Edits to a nanobody designed against a CopC domain-containing protein

The target was a CopC domain-containing protein from Mycobacteriaceae: MRAIVLLAQSAALDQAGTVHALGLGWTASSTPVPQHALVIFVEVEWSELNTSFPIRAELVDSDGVRVAHTEHGVIKAKHKPVHPEGTPVTIPFTATIPPLKLVAGQRYQWRVSIDDEMHEDWLAGFTVTDEN

The starting nanobody, numbered sequentially along its chain, was: EVQLVESGGGLVKPGGSLRLSCAASGFTSSYGARAWFRQAPGKEREFVSAIKSSGRTHYADSVKGRFTISRDNAKNSLYLQMNSLRAEDTAVYYCARIYGSRGRFPVEDVDYWGQGTLVTVSS

Predicted complex (target, then binder):
């Protein structure tokens, strides 16, 4: 299973299951960190289709200590009628994160786990620079 | 307060069977991999089997085909059916909960441990 984790200022899925995102790629903010979004693309193998995968996101500080509440979700990887047999499917997941009071001068990472699995590259980091 | 409590250990002859149970209480979510580990006398604690939140199962090579992990989410229970038991299966068996593993279920990835139940396989 492969995944890409991105930070955006905002994101939403449309009815076709395509992500619309504004402000991708921010890496620094004042505190409180304003409302933002996680955008996660999960590549699901053919053998894993028609299953549901729990997804979790936890905010950690530079010491790996959990400092903000976990976002929970479920990825439903369904077979699409026109999808070629044996090829992987990319499933988008988005989460809107409410404003967060964090410590100025600190670095943070959103770390993602999918079906209780984590990888060192399933993360999105940012720095909190100042108080607002 | 979260707790994991194992039961069903005991003495059994080689070739015999046992079924271990693990009752979970105090957990606010049913998410997380559930696993069995074991520690033989004088050995390091080792992975036996896991079942992920999706229901996908994993087994150590030494137990594959002989042991079966299962769960009942409604009862917050985890099971290990152990068949064709051998003397080398003698160990204390531990129930575990794991919220994220970097692969082969290293002991360091375990978030919660049970107290253990002893299994002795002897003639």
């Amino acid at each position: 299973m492969r995944a890409i984790v991105l930070l955006a200022q905002s994101a939403a899925l449309d009815q076709a299951g395509t992500v619309h995102a504004l402000g991708l790629g921010w890496t620094a903010s004042s505190t409180p960190v304003p409302q933002h979004a996680l955008v996660i693309f999960v590549e699901v193998e053919w053998s894993e289709l028609n299953t549901s995968f729990p997804i979790r996101a936890e905010l950690v500080d530079s010491d790996g200590v959990r400092v903000a509440h976990t976002e929970h979700g479920v990825i439903k990887a369904k077979h699409k009628p026109v999808h070629p047999e044996g090829t992987p499917v990319t499933i988008p997941f988005t989460a809107t994160i409410p404003p967060l009071k964090l410590v100025a001068g600190q670095r943070y990472q959103w770390r993602v786990s999918i079906d209780d699995e984590m990888h060192e590259d399933w993360l999105a980091g940012f720095t909190v620079t100042d108080e607002n | 307060e979260v707790q994991l409590v194992e039961s069903g250990g005991g003495l059994v002859k080689p070739g015999g069977s046992l079924r271990l149970s693990c009752a979970a209480s105090g957990f606010t979510s049913s998410y997380g991999a559930r696993a069995w580990f074991r520690q033989a006398p004088g050995k390091e604690r080792e992975f036996v089997s896991a079942i992920k939140s999706s229901g996908r199962t994993h087994y150590a090579d030494s137990v594959k085909g002989r042991f079966t992990i299962s769960r009942d989410n409604a009862k917050n229970s985890l099971y290990l059916q152990m068949n064709s038991l051998r003397a080398e299966d003698t160990a204390v068996y531990y129930c575990a909960r794991i919220y994220g593993s970097r692969g082969r279920f290293p002991v360091e990835d375990v978030d919660y441990w049970g107290q253990g139940t002893l299994v002795t396989v002897s003639s």

All structures and binding outcomes described here were computed, not measured.

The first mutant carried K52R in CDR2, where the binder's Lys52 lay against target Asp115 and formed a salt bridge with Glu117. The modelled interaction got stronger, and the edit was kept. Arg52 preserved both contacts and added a hydrogen bond to the Asp115 backbone, probably helped by the extra donors of its guanidinium group. Binder Tyr99 also settled against target Ser113, Asp116 and Met118.

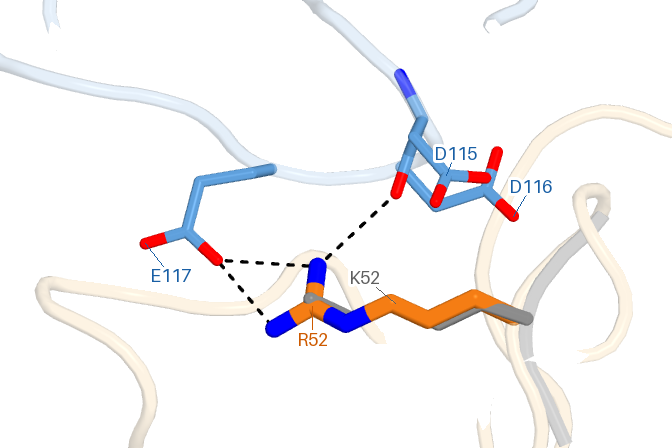
K52R beside target Asp115, Asp116 and Glu117, with the old side chain gray, the new one orange and target residues blue. Each close-up shows one of several predicted models, with close polar atoms joined by dashes; the discussion ignores those that don't recur across predictions.

I98E/Y99K altered CDR3, where Ile98 grazed target Asp116 and Tyr99 rested on Ser113, Asp116, Glu117 and Met118. The pair was predicted to be very damaging and was dropped. No reliable complex emerged, so the cause was uncertain, although losing the ring and placing a carboxylate near Asp116 could both have contributed.

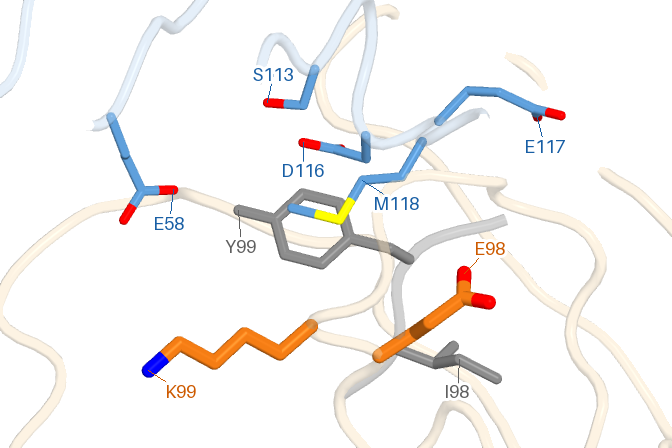
I98E/Y99K laid onto the earlier pose, with target Glu58, Ser113 and Asp116 to Met118.

In G32V/S54H/G100V, each replaced residue had been hydrogen-bonded to the target: Gly32 of CDR1 to Asp116, Ser54 of CDR2 to Asp115, and Gly100 of CDR3 to the backbone of Asp116 and Met118. A large predicted loss followed. The nanobody could not be placed with confidence, perhaps because at least one larger side chain crowded this close approach.

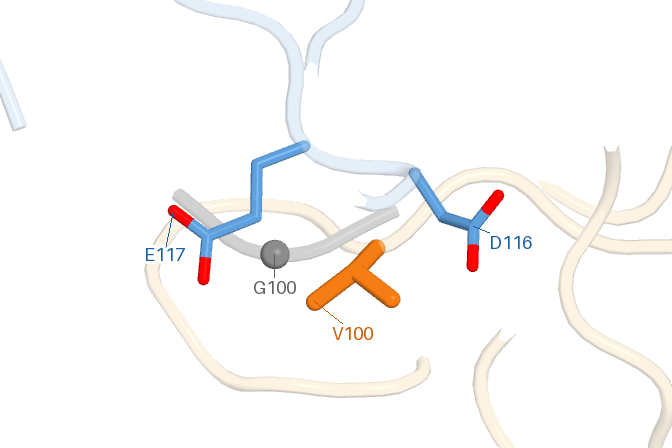
G100V near target Asp116 and Glu117.

G100V/S101R/R102K changed Gly100 again, along with Ser101, which brushed target Glu117 and Met118, and Arg102, which bonded to Glu117, lay on His119 and paired with Glu120. Predicted binding was essentially unchanged, and the edits were not kept. Val100 retained the backbone bonds and added packing, possibly offsetting the salt bridge that Lys102 failed to make. Valine at 100 alone therefore seemed unlikely to explain the preceding loss.

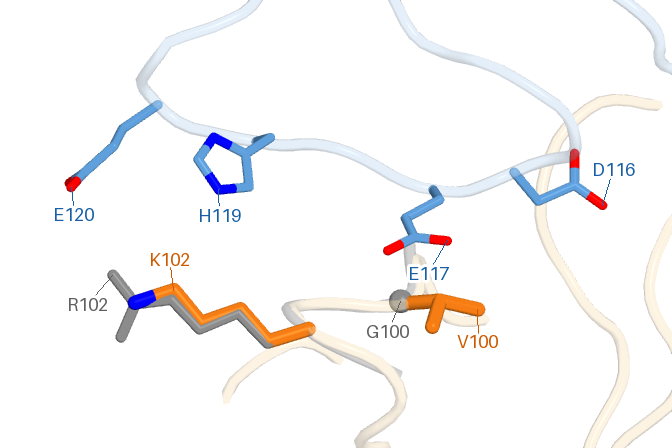
G100V and R102K with target Asp116, Glu117, His119 and Glu120.

Y31R/Y99R replaced Tyr31 of CDR1, which touched target Arg56 and Arg66, and Tyr99, which covered the patch around Asp116 and Met118. The modelled interaction was weaker than in the best design so far. Arg31 only skimmed target His72. Arg99 found a salt bridge with target Glu58 but lay close to the target's Arg56 and Arg66, while binder Gly100 lost its backbone bonds. Repulsion and lost pairing plausibly outweighed the new bridge.

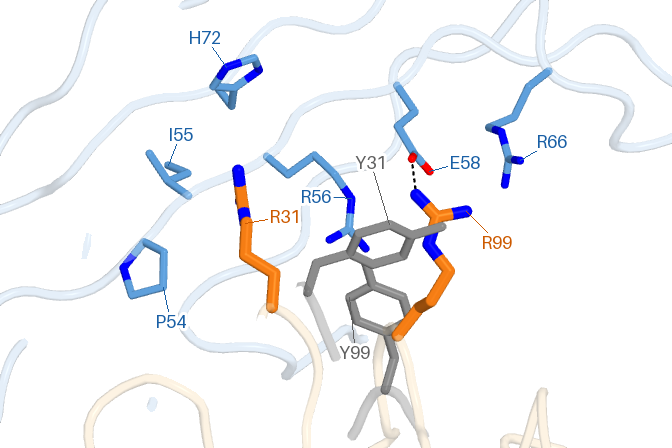
Y31R/Y99R near target Arg56, Glu58, Arg66 and His72, with the old binder laid onto the new pose.

S53T/G100S modestly enlarged Ser53 of CDR2, hydrogen-bonded to target Asp116, and Gly100, paired with the backbone of Asp116 and Met118. This was computed to be favorable, and both edits joined K52R. The old bonds survived, Thr53 added packing on target Pro54, and Ser100 made a further bond to the Asp116 backbone. An extra methyl and hydroxyl apparently fitted the available space, although binder Arg52 lost its salt bridge.

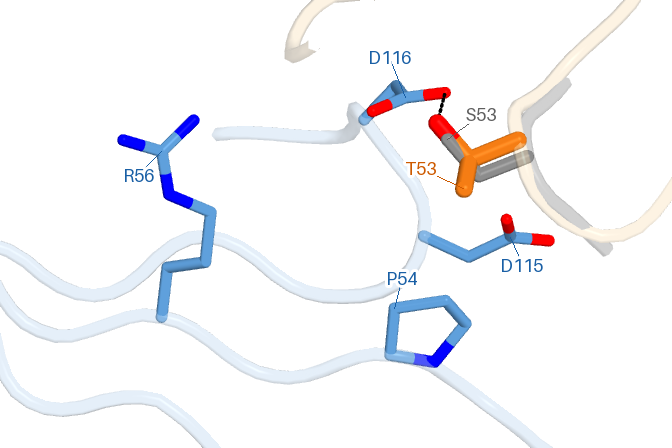
S53T with target Pro54, Arg56, Asp115 and Asp116.

Next came I98L/S101Y/R102N. Ile98 and Ser101 made only glancing contact with target Asp116 and Met118, respectively, whereas Arg102 lay on His119 and bridged to Glu120. The result was a predicted gain, and all three edits were carried forward. Leu98 stayed peripheral, but Tyr101 spread over Met118, His119 and Glu120. Asn102 paired its backbone with that of Met118 and bonded to the Glu120 backbone, and binder Arg52 regained its salt bridge. Fuller coverage of the target loop probably repaid the charge pair lost at 102.

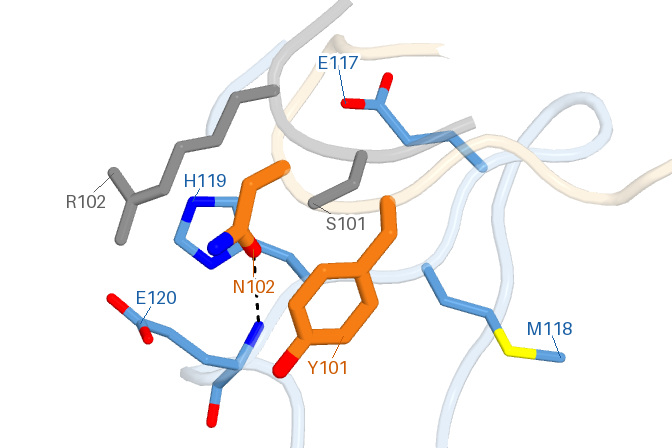
S101Y and R102N along target Glu117 to Glu120.

G32P/N102P put prolines in place of Gly32, by then scarcely touching target Asp116, and Asn102, which engaged Met118 to Glu120. Predicted binding fell sharply, and no dependable pose was found. Proline lacks an amide hydrogen and restricts the main chain, so it may have broken the pairing at 102 or distorted CDR1.

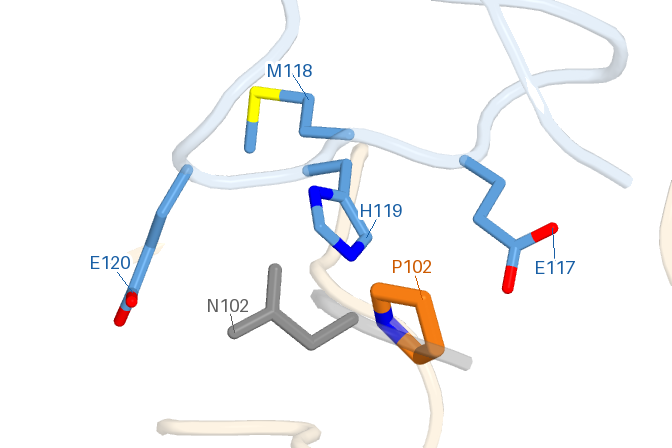
N102P beside target Glu117 to Glu120.

Y99K/N102K substituted lysines for Tyr99, which sat on target Ser113, Asp116 and Met118, and Asn102, bonded to Met118 and Glu120. The combination was computed to be highly unfavorable. Lys99 made a backbone bond to target Arg56 but approached the positive Arg66, and Lys102 hardly reached Met118. Both lysines had given up their predecessors' contacts, so either could have driven the loss.

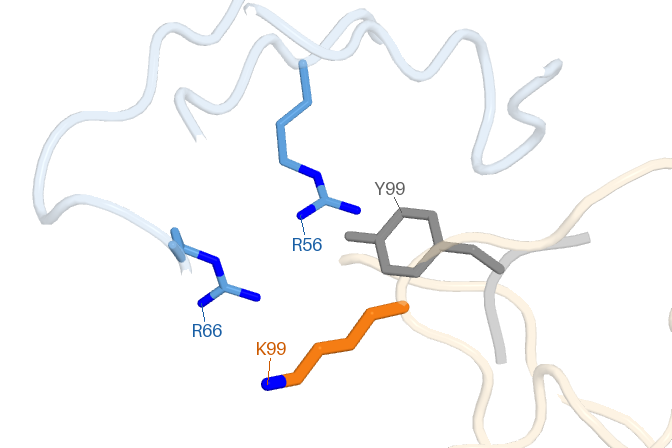
Y99K near target Arg56 and Arg66, with the old binder laid onto the new pose.

G32K/A33R introduced long, positive side chains at two CDR1 positions that lightly touched target Asp116. The modelled interaction became much weaker, with no trustworthy placement of the binder. Although the charges complemented the acidic loop, there may have been too little room for them.

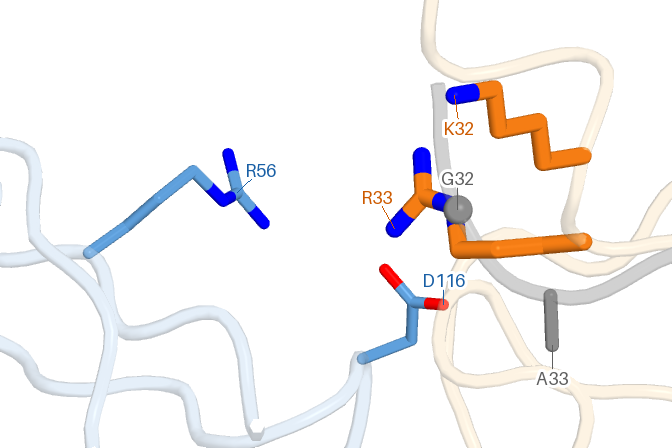
G32K/A33R with target Arg56 and Asp116.

N102S/G103R shortened Asn102, which lay along target Met118 to Glu120, and enlarged Gly103, whose backbone bonded to Glu117. It brought a large predicted loss, and the pose was too uncertain to interpret. Serine may have covered the loop less well, or arginine may have disturbed a conformation that relied on glycine.

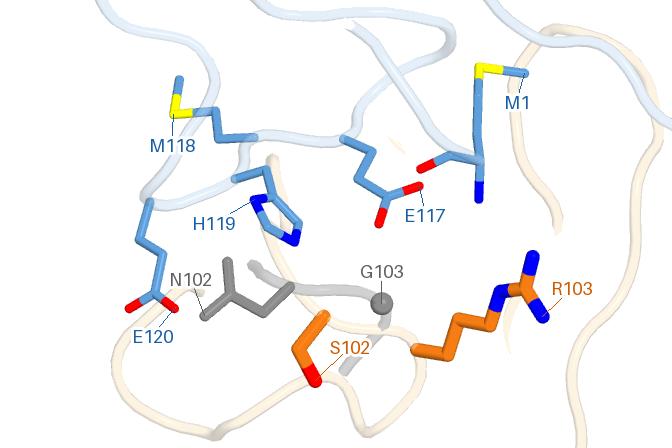
N102S/G103R laid onto the earlier pose, with target Met1 and Glu117 to Glu120.

Y99F/P106R removed the hydroxyl from Tyr99, seated on target Ser113, Asp116 and Met118, and replaced Pro106, a CDR3 residue without lasting target contact. The pair was predicted to be advantageous and gave the new best design so far. Phe99 kept the same packing, suggesting that the hydroxyl was dispensable, while Arg106 found no stable partner on the target. The contacts did not explain the gain or show which edit supplied it.

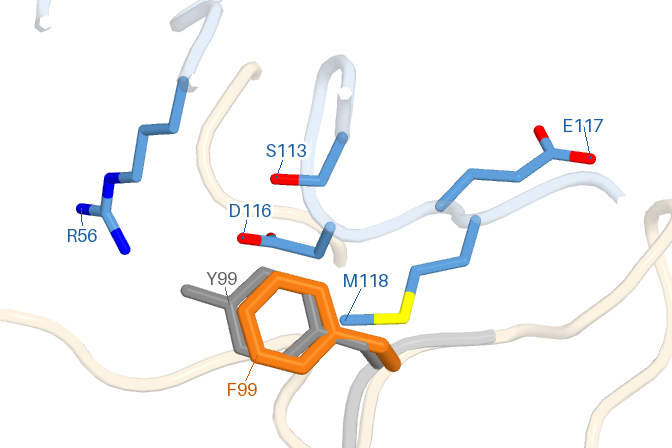
Y99F among target Arg56, Ser113 and Asp116 to Met118.

S30R/G32L/N102Y changed Ser30, which had no persistent contact, Gly32, at the edge of target Asp116, and Asn102, paired with Met118. The mutant was computed to be unfavorable. Arg30 gained a salt bridge with target Glu58, and Leu32 remained marginal. Tyr102 still touched His119 and Glu120 but lost the Met118 backbone pairing, which may have cost more than the bridge returned.

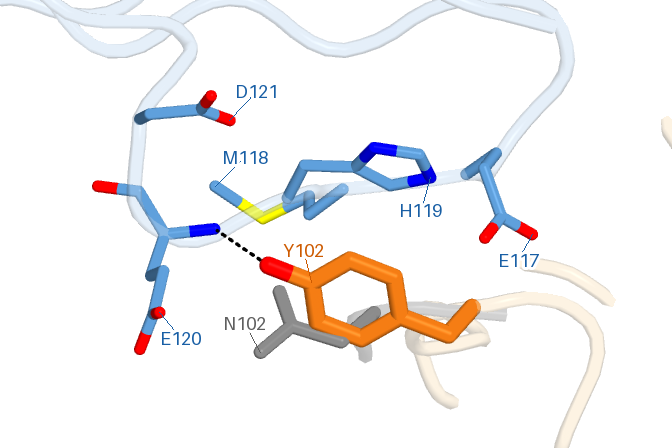
N102Y alongside target Glu117 to Asp121.

F99V/N102G trimmed Phe99, on target Ser113, Asp116 and Met118, and Asn102, on Met118 to Glu120. The modelled interaction got weaker. Val99 still met the loop but no longer reached Ser113, and Gly102 kept the Met118 backbone pairing while losing His119 and Glu120. Side-chain coverage thus appeared to matter even with the main chains paired.

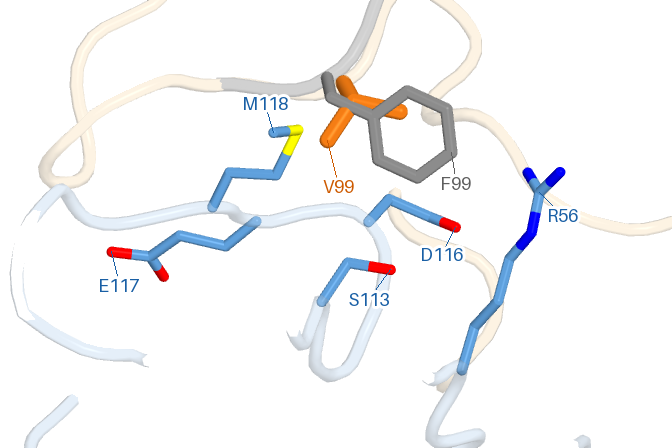
F99V with target Arg56, Ser113 and Asp116 to Met118.

The single edit F99R replaced the ring lying on target Ser113, Asp116 and Met118. It was predicted to be severely damaging. The pose shifted, and Arg99 again paired with target Glu58 close to the target's Arg56 and Arg66, while the binder's own Arg56 lost its bridge to target Glu48. Lost packing and like-charge repulsion were the likely causes, consistent with the earlier mutants bearing a positive residue here.

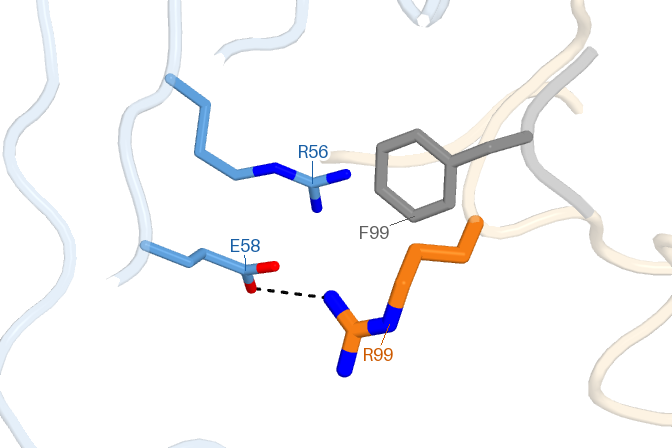
F99R near target Arg56 and Glu58, with the old binder laid onto the new pose.

R52K/S100G/N102Y altered Arg52, which engaged target Asp115 to Glu117, and Ser100 and Asn102, which paired with the target loop's backbone. The predicted loss was large. Lys52 kept the salt bridge but lost the bonds to the backbone, Gly100 stayed paired, and Tyr102 retained only packing on His119. Loosening CDR2 and CDR3 together probably accounted for the size of the effect.

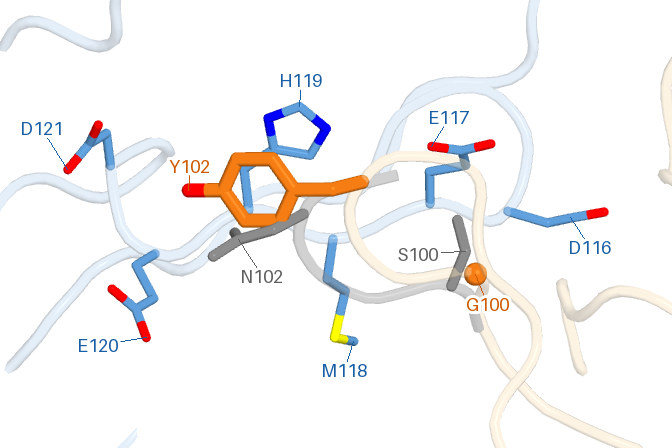
S100G and N102Y beside target Asp116 to Asp121.

The best design overall carried K52R/S53T/I98L/Y99F/G100S/S101Y/R102N/P106R. Its interface was modelled with confidence, and its predicted binding was far stronger than that of the starting nanobody.

Its sequence was: EVQLVESGGGLVKPGGSLRLSCAASGFTSSYGARAWFRQAPGKEREFVSAIRTSGRTHYADSVKGRFTISRDNAKNSLYLQMNSLRAEDTAVYYCARLFSYNGRFRVEDVDYWGQGTLVTVSS

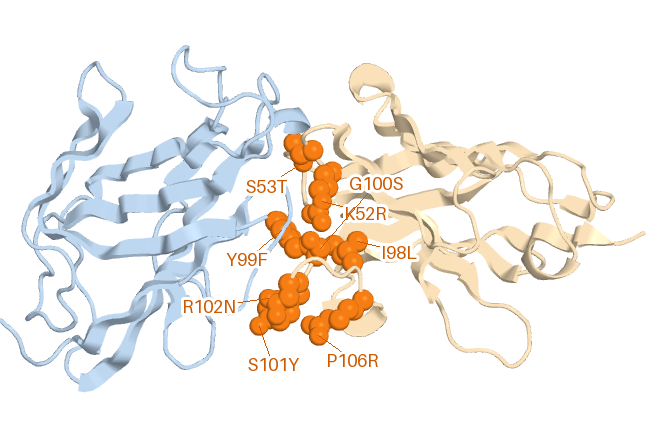
The final complex, with the target pale blue, the binder pale orange and side chains that differ from the start as orange spheres.

Taken together, the predictions favored a binder that held the target's acidic loop, Asp115 to Glu120, with both CDR2 and CDR3. In CDR2 this meant arginine at 52 to reach the loop's backbone and Glu117, small hydroxyl-bearing residues at 53 and 54 for Asp116 and Asp115, and the unedited arginine at 56 bridging to Glu48 and Asp115. In CDR3 it meant an uncharged aromatic ring at 99, backbone pairing through a compact residue at 100, and tyrosine at 101 with asparagine at 102 to cover Met118 to Glu120, although most of these preferences came from combined edits.

The predictions most clearly disfavored positive charge at binder position 99, within reach of the target's arginines. Less certainly, they argued against replacing Asn102 or adding bulk at binder positions 32, 33, 54 and 103. Despite the loop's acidity, they rewarded close packing and hydrogen bonds to its backbone more consistently than added positive charge.